The target is a bacterial manganese transport regulator, a protein that helps control the cell's manganese levels.

Target sequence: METTPATETTPAIQDYLGAIYDLAGSDKPVIGARLARYMHLSAPSIAEALRRMRKDGYVRVEGRKEIRLTSKGLDIAETMARRHRLLERWLTDVLGLDWARAHDEAHRLEHALSPVVEERLAKMLGMPSTCPHGNPIPGMPAPEAHHPIPLSQAVSGQTLVVDRITEEAEADRQLLRFLWESGIRPGVRLTVREVAPYAGTISVQIEGRTITMGLAASHKIWVYDPQEPEPKTRDRRTRAAKARH

The binder is a nanobody, numbered sequentially along its chain rather than by an antibody scheme.

Starting sequence: QVQLQESGGGLVQAGGSLRLSCAASGRTSSIYLMGWFRQAPGKEREFVATVDLDDDIIVYADFVKGRFTLSRDNAKNMVYLQMNSLKPEDTAVYYCGAARSLLVMTLAANYDYWGQGTQVTVSS

Here is the predicted structure of the unmutated complex.
Amino acid sequence: METTPATETTPAIQDYLGAIYDLAGSDKPVIGARLARYMHLSAPSIAEALRRMRKDGYVRVEGRKEIRLTSKGLDIAETMARRHRLLERWLTDVLGLDWARAHDEAHRLEHALSPVVEERLAKMLGMPSTCPHGNPIPGMPAPEAHHPIPLSQAVSGQTLVVDRITEEAEADRQLLRFLWESGIRPGVRLTVREVAPYAGTISVQIEGRTITMGLAASHKIWVYDPQEPEPKTRDRRTRAAKARH
Amino acid sequence: QVQLQESGGGLVQAGGSLRLSCAASGRTSSIYLMGWFRQAPGKEREFVATVDLDDDIIVYADFVKGRFTLSRDNAKNMVYLQMNSLKPEDTAVYYCGAARSLLVMTLAANYDYWGQGTQVTVSS
């Protein structure tokens, strides 16, 4: 009686769908080259997986190259992202693992997590809105809304708050270790000291310490101005209802 | 492992142009930066230009001052350096480098893979 399509998808397909979901959370289209680099896989492997996922109804390709999840693919992808991000929260907050290790361990565990254990884990953690990197957890209460920009686009003199570290940053273990050791985490206040385009760097100050990083690395760190007002979701709903009339 | 192969070097008169190419092969999904460094005799390897393969953020050394343009072809794992308005000071061996981390873009020590280099000679 109890047979579910989710138990028949392979870990490999779950990994691909989760990766597409993670990359879709950025400001760039998901294309095969991005997916290959994010997953550390060859272009032929990505092409083969995309052909199968397209045939099985998990993805579609729009325009020239853009990969989109179907509703069927999205259901699986959100489940995998939810499990991964809940496990990361538990591994860091309760078990005390650093970000790089927690990411790796969550990846090992997510494929085996059952719905009942997932539900109990979420309740034990207090129904968290975000993972340790600040990314929303699908199916959990919505996080506070902000207007974040990449740190690479900030200007000297700004005082900003870290909103999140992108999922793509997690594929660069040296970057994750750097961020952890530098104290760059969601909620941390930083002041932009210097943007040096010809040196390819940005320098920030956190608690009296100056931290310098490459502009490409800083693009993976999203920040917001705490002096800007938060958007109001109720006003948006009211405006949409009026427009229909 | 990633292998890098440069091409396009040569002899050119001052004011002229050259286009350098670098082809990457092997486990190219493991690299995040590709760029160019140069080394004149008796000098240390000097940063020229690099690109972030995820977000296409390009950084040029200050001495470039618009004379060089970095571009790439994602489908072919190729980066190109179009060098215009060449000066005798640009004479060097040009190396393609690739890095597994985005952390520091302009330091040779952060680059994990290197080509064998291609000679650029600019005569006065």
């Amino acid at each position: 009686m109890e047979t579910t399509p989710a138990t028949e998808t392979t870990p490999a397909i779950q990994d691909y769908l989760g990766a597409i979901y993670d990359l879709a959370g950025s400001d760039k289209p998901v294309i095969g080259a991005r997916l290959a680099r994010y997953m550390h896989l060859s272009a032929p492997s990505i092409a083969e997986a995309l052909r199968r996922m397209r045939k099985d109804g998990y993805v579609r390709v729009e325009g020239r190259k853009e990969i989109r999840l179907t509703s069927k693919g999205l259901d699986i992808a959100e489940t995998m992202a939810r499990r991964h991000r809940l496990l990361e929260r538990w591994l860091t907050d309760v078990l005390g693992l650093d970000w790089a290790r927690a990411h790796d361990e969550a990846h090992r565990l997510e494929h085996a997590l059952s719905p009942v254990v997932e539900e109990r884990l979420a309740k034990m953690l207090g129904m968290p809105s975000t993972c340790p990197h600040g990314n929303p957890i699908p199916g959990m209460p919505a996080p506070e809304a902000h207007h974040p920009i990449p740190l690479s686009q900030a200007v000297s003199g700004q005082t900003l708050v870290v909103d999140r570290i992108t999922e793509e940053a997690e594929a660069d273990r040296q970057l994750l270790r750097f961020l952890w050791e530098s104290g760059i985490r969601p909620g941390v206040r930083l002041t932009v000291r210097e943007v040096a385009p010809y040196a390819g760097t940005i320098s920030v100050q956190i608690e009296g310490r100056t931290i310098t990083m490459g502009l490409a690395a800083s693009h993976k760190i999203w920040v917001y101005d705490p002096q800007e007002p938060e958007p109001k979701t109720r006003d948006r709903r009211t405006r949409a209802a009026k427009a229909r009339h | 492992q990633v292998q890098l192969q440069e091409s396009g070097g040569g002899l050119v008169q001052a004011g002229g142009s050259l286009r350098l190419s670098c082809a990457a092969s092997g486990r190219t999904s493991s690299i995040y930066l590709m760029g160019w460094f140069r080394q004149a005799p008796g000098k240390e390897r000097e940063f020229v230009a690099t690109v972030d393969l995820d977000d296409d953020i390009i950084v040029y050394a200050d001495f470039v001052k618009g004379r060089f343009t970095l571009s790439r072809d994602n489908a072919k794992n190729m980066v190109y350096l179009q060098m215009n308005s060449l000066k005798p000071e640009d004479t060097a061996v040009y190396y393609c480098g690739a890095a597994r981390s985005l952390l520091v873009m302009t330091l040779a020590a952060n680059y994990d893979y290197w080509g064998q280099g291609t000679q650029v000679t600019v005569s006065s």

The site on the target combines charged residues, including Lys28, Arg37, Glu168, Asp172 and Lys220, with a largely nonpolar surface around Phe178, Ala199, Gly200 and Gly214 to Ala217. All structures and effects described here are computed predictions, unverified by experiment. Each variant is compared with the parent sequence, the best design up to that point.

Problem: What happens with Ser29 to Lys in CDR1 and Ser101 to Asp in CDR3?

Solution: Predicted affinity decreases sharply. In the parent, Ser29 touches the target's Ala36 and hydrogen-bonds to its Leu41 backbone, while Ser101 rests against its Gln174. The variant has no reliable pose, and the two new charges cannot be judged separately.

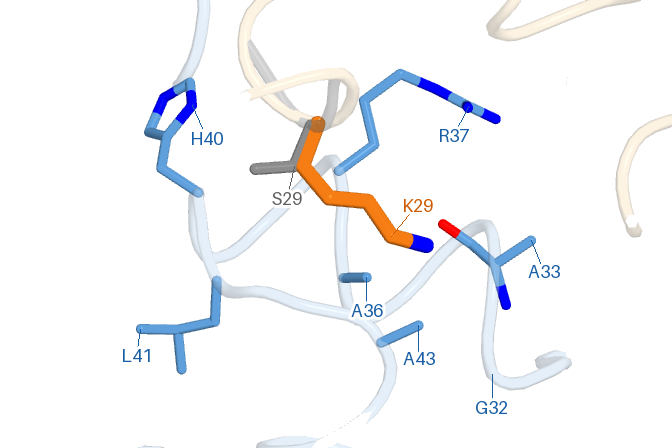
Ser29 to Lys, laid onto the parent's pose near Ala36, Arg37 and Leu41, with the old side chain gray, the new one orange and target residues blue. These views use one predicted model apiece and draw its polar contacts as dashes; the discussion ignores those that don't recur across predictions.

Problem: What does Val59 to Ala do in CDR2?

Solution: It is predicted to be strongly deleterious. Val59 lies against the target's Gly200, and with alanine the binder cannot be placed with confidence. Glycine has no side chain to offer, so the binder probably has to supply the bulk here.

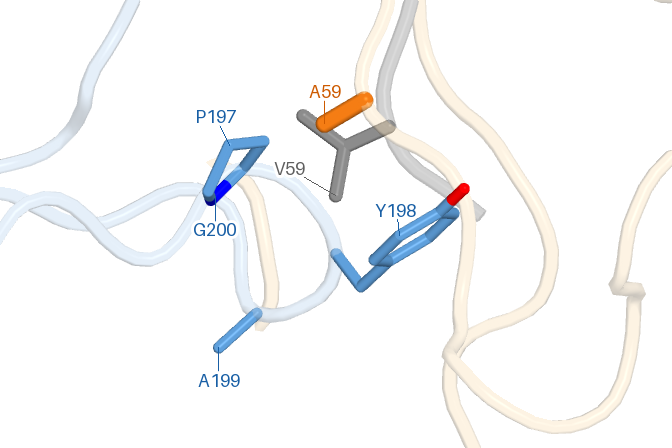
Val59 to Ala beside the target's Tyr198, Ala199 and Gly200.

Problem: How does Ser29 to Pro fare together with Leu102 to Thr in CDR3?

Solution: This is a much better predicted binder, and it becomes the parent sequence. Pro29 gives up serine's contacts. Thr102 stays against the target's Ala216 and Ala217, but lacks leucine's contact with Lys220 and its backbone hydrogen bond to Asp172. The binder's Asp52 gains a salt bridge to Lys220, and its Ile57 reaches Ala216. The smaller threonine may let CDR2 settle closer, although this variant alone cannot separate the replacements.

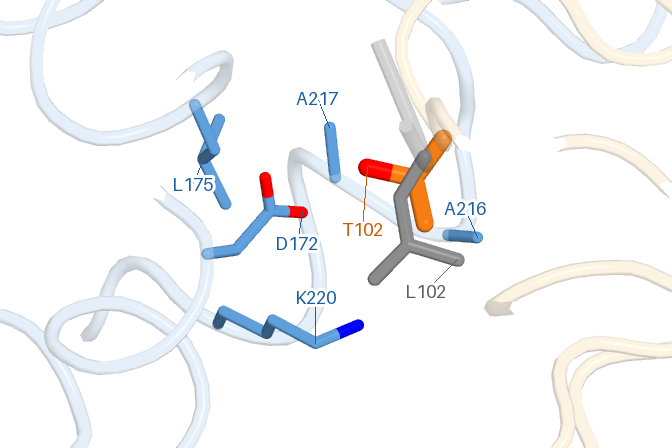
Leu102 to Thr among the target's Asp172, Ala216, Ala217 and Lys220.

Problem: What is the effect of Thr106 to Ser in CDR3?

Solution: Predicted affinity falls steeply. Both residues hydrogen-bond to the backbone of the target's Ala199, so the contacts do not explain the drop. Threonine's extra methyl group may supply useful bulk or steady the loop.

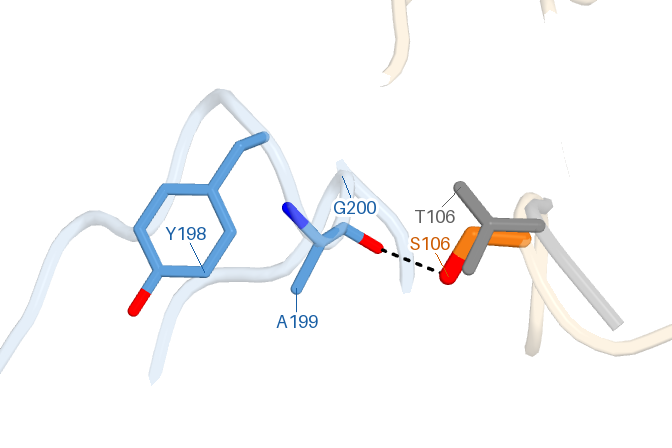
Thr106 to Ser next to the target's Tyr198, Ala199 and Gly200.

Problem: What follows from Arg100 to Glu in CDR3?

Solution: The replacement is predicted to destabilize the complex greatly. Arg100 only grazes the target's Asp172 and Gln174, yet glutamate leaves no dependable pose. A negative charge near Asp172 may be repelled, since electrostatic forces act beyond direct contact.

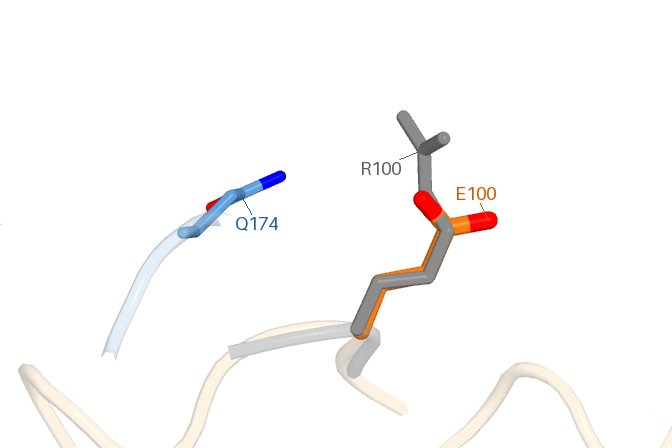
Arg100 to Glu near the target's Gln174.

Problem: How does the complex respond to Val104 to Ser in CDR3?

Solution: The variant is a far poorer predicted binder, with no well-defined pose. Val104 makes no consistent target contact, so its role is presumably indirect. It may hold the loop in shape for its neighbours Leu103 and Met105, which both touch the target.

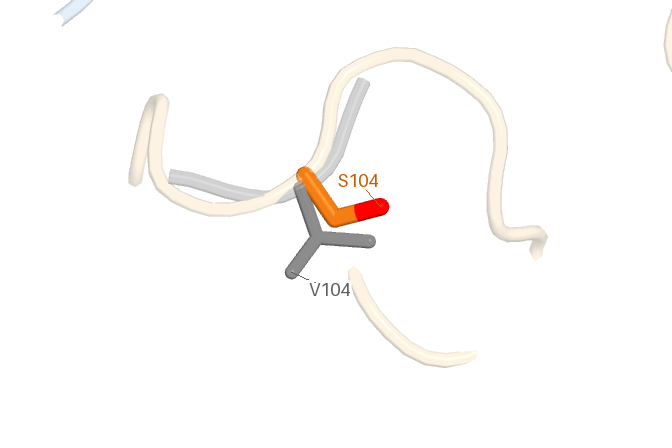
Val104 to Ser, laid onto the parent's pose, with no target residue close enough to draw.

Problem: What comes of Asp54 to Glu in CDR2?

Solution: Predicted affinity decreases. Asp54 forms salt bridges with the target's Arg37 and Lys220. Glutamate keeps the Arg37 bridge and a backbone hydrogen bond to Lys28, but trades Lys220 for Arg34. Both acids sit near the target's Glu168. With charge unchanged, the shorter side chain appears to fit this cluster better.

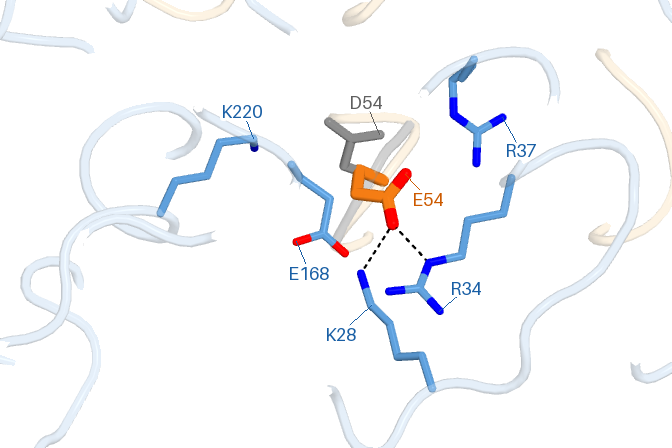
Asp54 to Glu amid the target's Lys28, Arg34, Arg37, Glu168 and Lys220.

Problem: What does Pro29 to Ser do in CDR1?

Solution: It is predicted to be beneficial and is carried forward. Where proline made no lasting contact, serine touches the target's Arg37 and His40, and the binder's Ile31 gains a backbone hydrogen bond to Arg37. The gain comes even though Leu53 loses its own bond to Arg37, and Asp52 and Asp55 lose their bridges to Lys220.

The new parent sequence differs from the start only by Leu102 to Thr, so that replacement accounts for the earlier large gain.

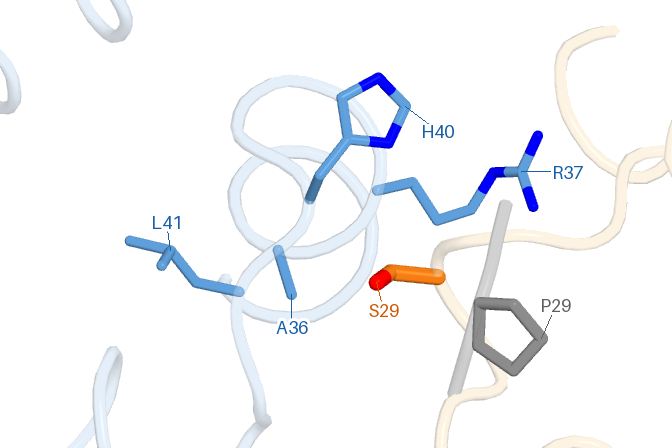
Pro29 to Ser near the target's Arg37 and His40, with the old binder laid onto the new pose.

Problem: How do Arg100 to Glu and Thr106 to Ser behave together?

Solution: The pair is predicted to be highly deleterious. The parent's Arg100 brushes the target's Asp172 and Gln174, and its Thr106 both touches and hydrogen-bonds to Ala199. No trustworthy pose emerges for the variant, in keeping with each replacement's effect alone.

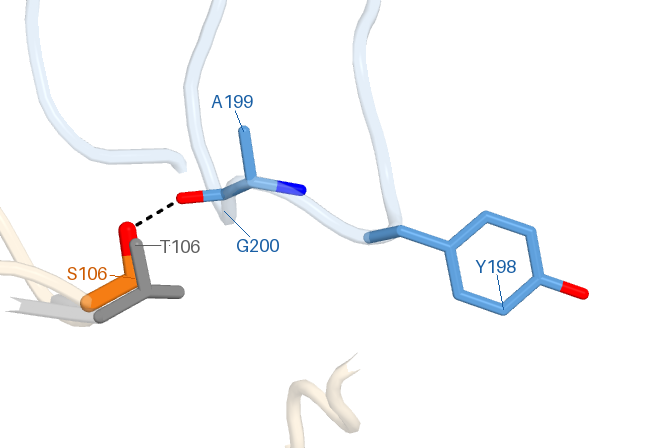
Thr106 to Ser by the target's Tyr198, Ala199 and Gly200.

Problem: What does Val104 to Ser do now that position 29 is serine?

Solution: Predicted affinity again drops a long way. Valine still has no persistent target contact, and serine again leaves the pose uncertain. This fits a role within CDR3 that is independent of the CDR1 change.

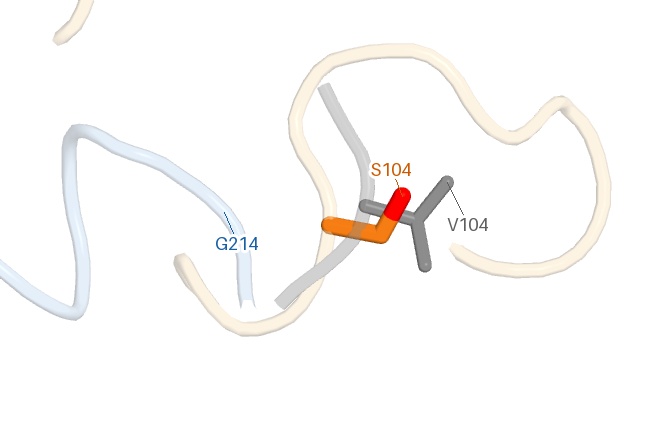
Val104 to Ser near the target's Gly214.

Problem: What is the result of Ala108 to Arg in CDR3?

Solution: This is a much poorer predicted binder, though neither residue engages the target consistently. Elsewhere, the binder's Asp55 regains its bridge to Lys220, while its Arg72 comes near the target's like-charged Arg37. The bulky arginine may shift the binder's seating, but the contacts give no clear explanation.

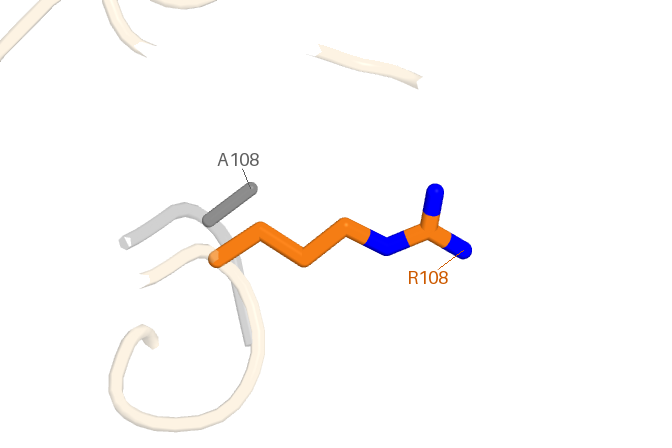
Ala108 to Arg, with no target residue near enough to show.

Problem: What happens when Val104 to Ser is combined with Thr106 to Ser?

Solution: Together they are predicted to destabilize the complex severely. Of the original residues, only Thr106 holds the target, at Ala199, and the variant has no credible pose. Both replacements remove a branched side chain, and neither offsets the other.

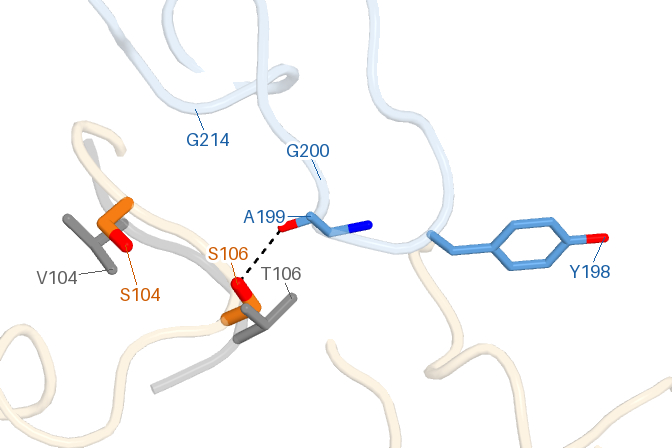
Val104 to Ser and Thr106 to Ser, with the target's Ala199, Gly200 and Gly214.

Problem: What about Thr106 to Ile?

Solution: Predicted affinity increases, making this the parent sequence. Isoleucine cannot form threonine's hydrogen bond to the target's Ala199, but still rests against that residue. Serine kept the bond and fared much worse, so branched, nonpolar bulk seems to matter more here than a hydroxyl.

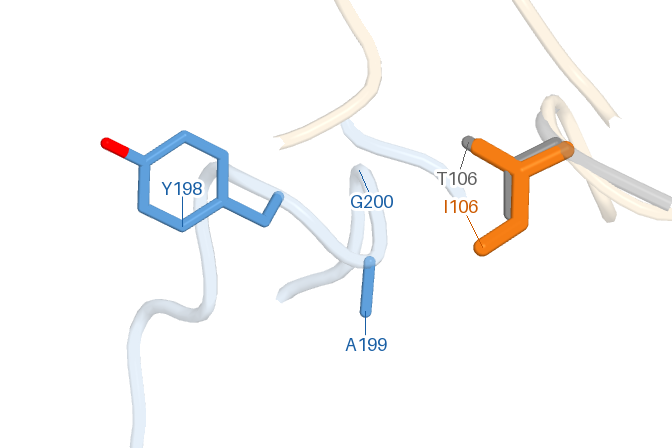
Thr106 to Ile alongside the target's Tyr198, Ala199 and Gly200.

Problem: How does Thr102 to Val fare with Ile106 to Gly?

Solution: The combination is predicted to be very deleterious. Val102 keeps the target's Ala216 and Ala217, and adds the Lys220 contact and backbone bond to Asp172 that leucine had. Gly106 loses touch with Ala199. The target's Lys220 also switches partners, from the binder's Asp54 to Asp52 and Asp55. Lost bulk at 106 is a plausible cause, but valine's share is unknown.

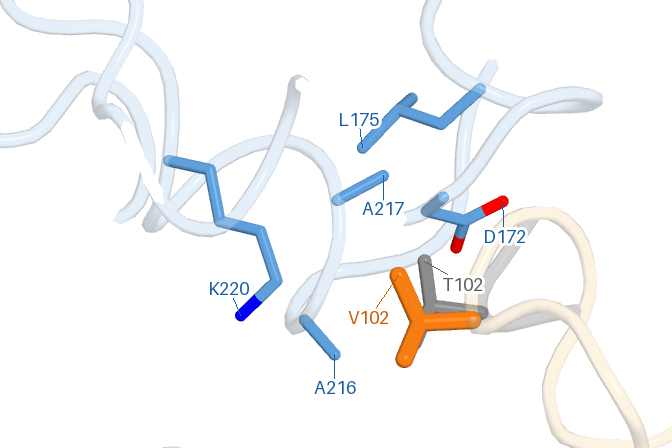
Thr102 to Val among the target's Asp172, Ala216, Ala217 and Lys220.

Problem: What is the effect of Tyr32 to Asp in CDR1?

Solution: Predicted affinity decreases. Tyr32 lies against the target's Asp172. Aspartate gains a salt bridge to Arg37, and the binder's Ser101 gains a hydrogen bond to Gln174, but the new acid sits close to Asp172. Repulsion and the loss of the ring's packing probably outweigh those gains.

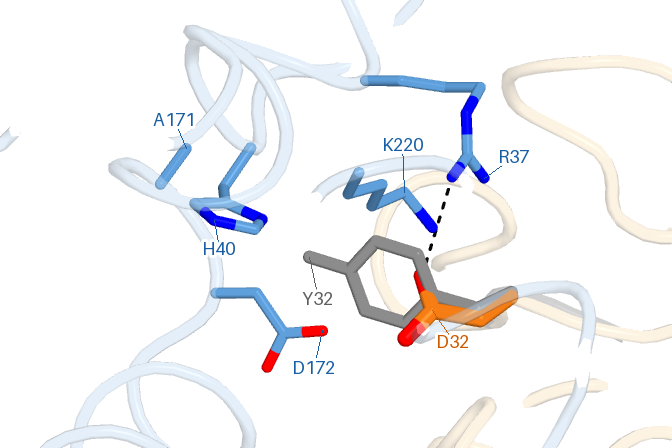
Tyr32 to Asp near the target's Arg37 and Asp172.

The best design overall carries Leu102 to Thr and Thr106 to Ile. It is a far better predicted binder than the start, with a confidently modelled interface.

Final sequence: QVQLQESGGGLVQAGGSLRLSCAASGRTSSIYLMGWFRQAPGKEREFVATVDLDDDIIVYADFVKGRFTLSRDNAKNMVYLQMNSLKPEDTAVYYCGAARSTLVMILAANYDYWGQGTQVTVSS

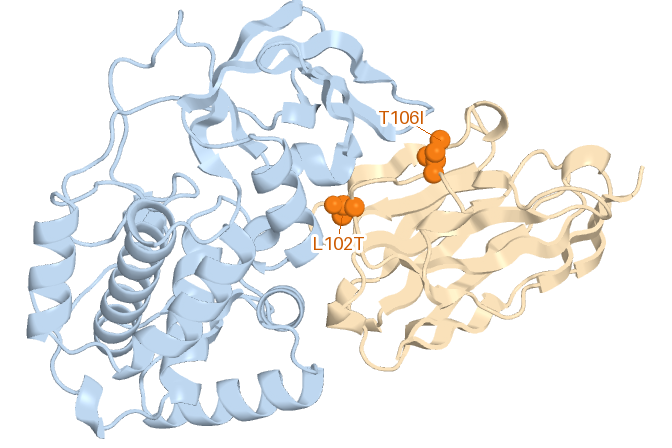
The final complex, with the target pale blue, the binder pale orange and the side chains that differ from the start as orange spheres.

On the target's nonpolar surface, the predictions favor threonine over leucine at binder position 102, against Ala216 and Ala217. They also favor branched, nonpolar side chains at 106 and 59, against Ala199 and Gly200. The binder's Ile57, Leu103 and Met105 cover more of this surface, though they were never varied.

On the charged side, the predictions favor a short acid at 54, pairing with the target's Arg37 and Lys220, along with tyrosine at 32 and serine over proline at 29. They argue against acids at 32 or 100, near the target's Asp172, and against trimming positions 59 or 106. Val104 and Ala108 also appear worth keeping, even though neither holds the target directly.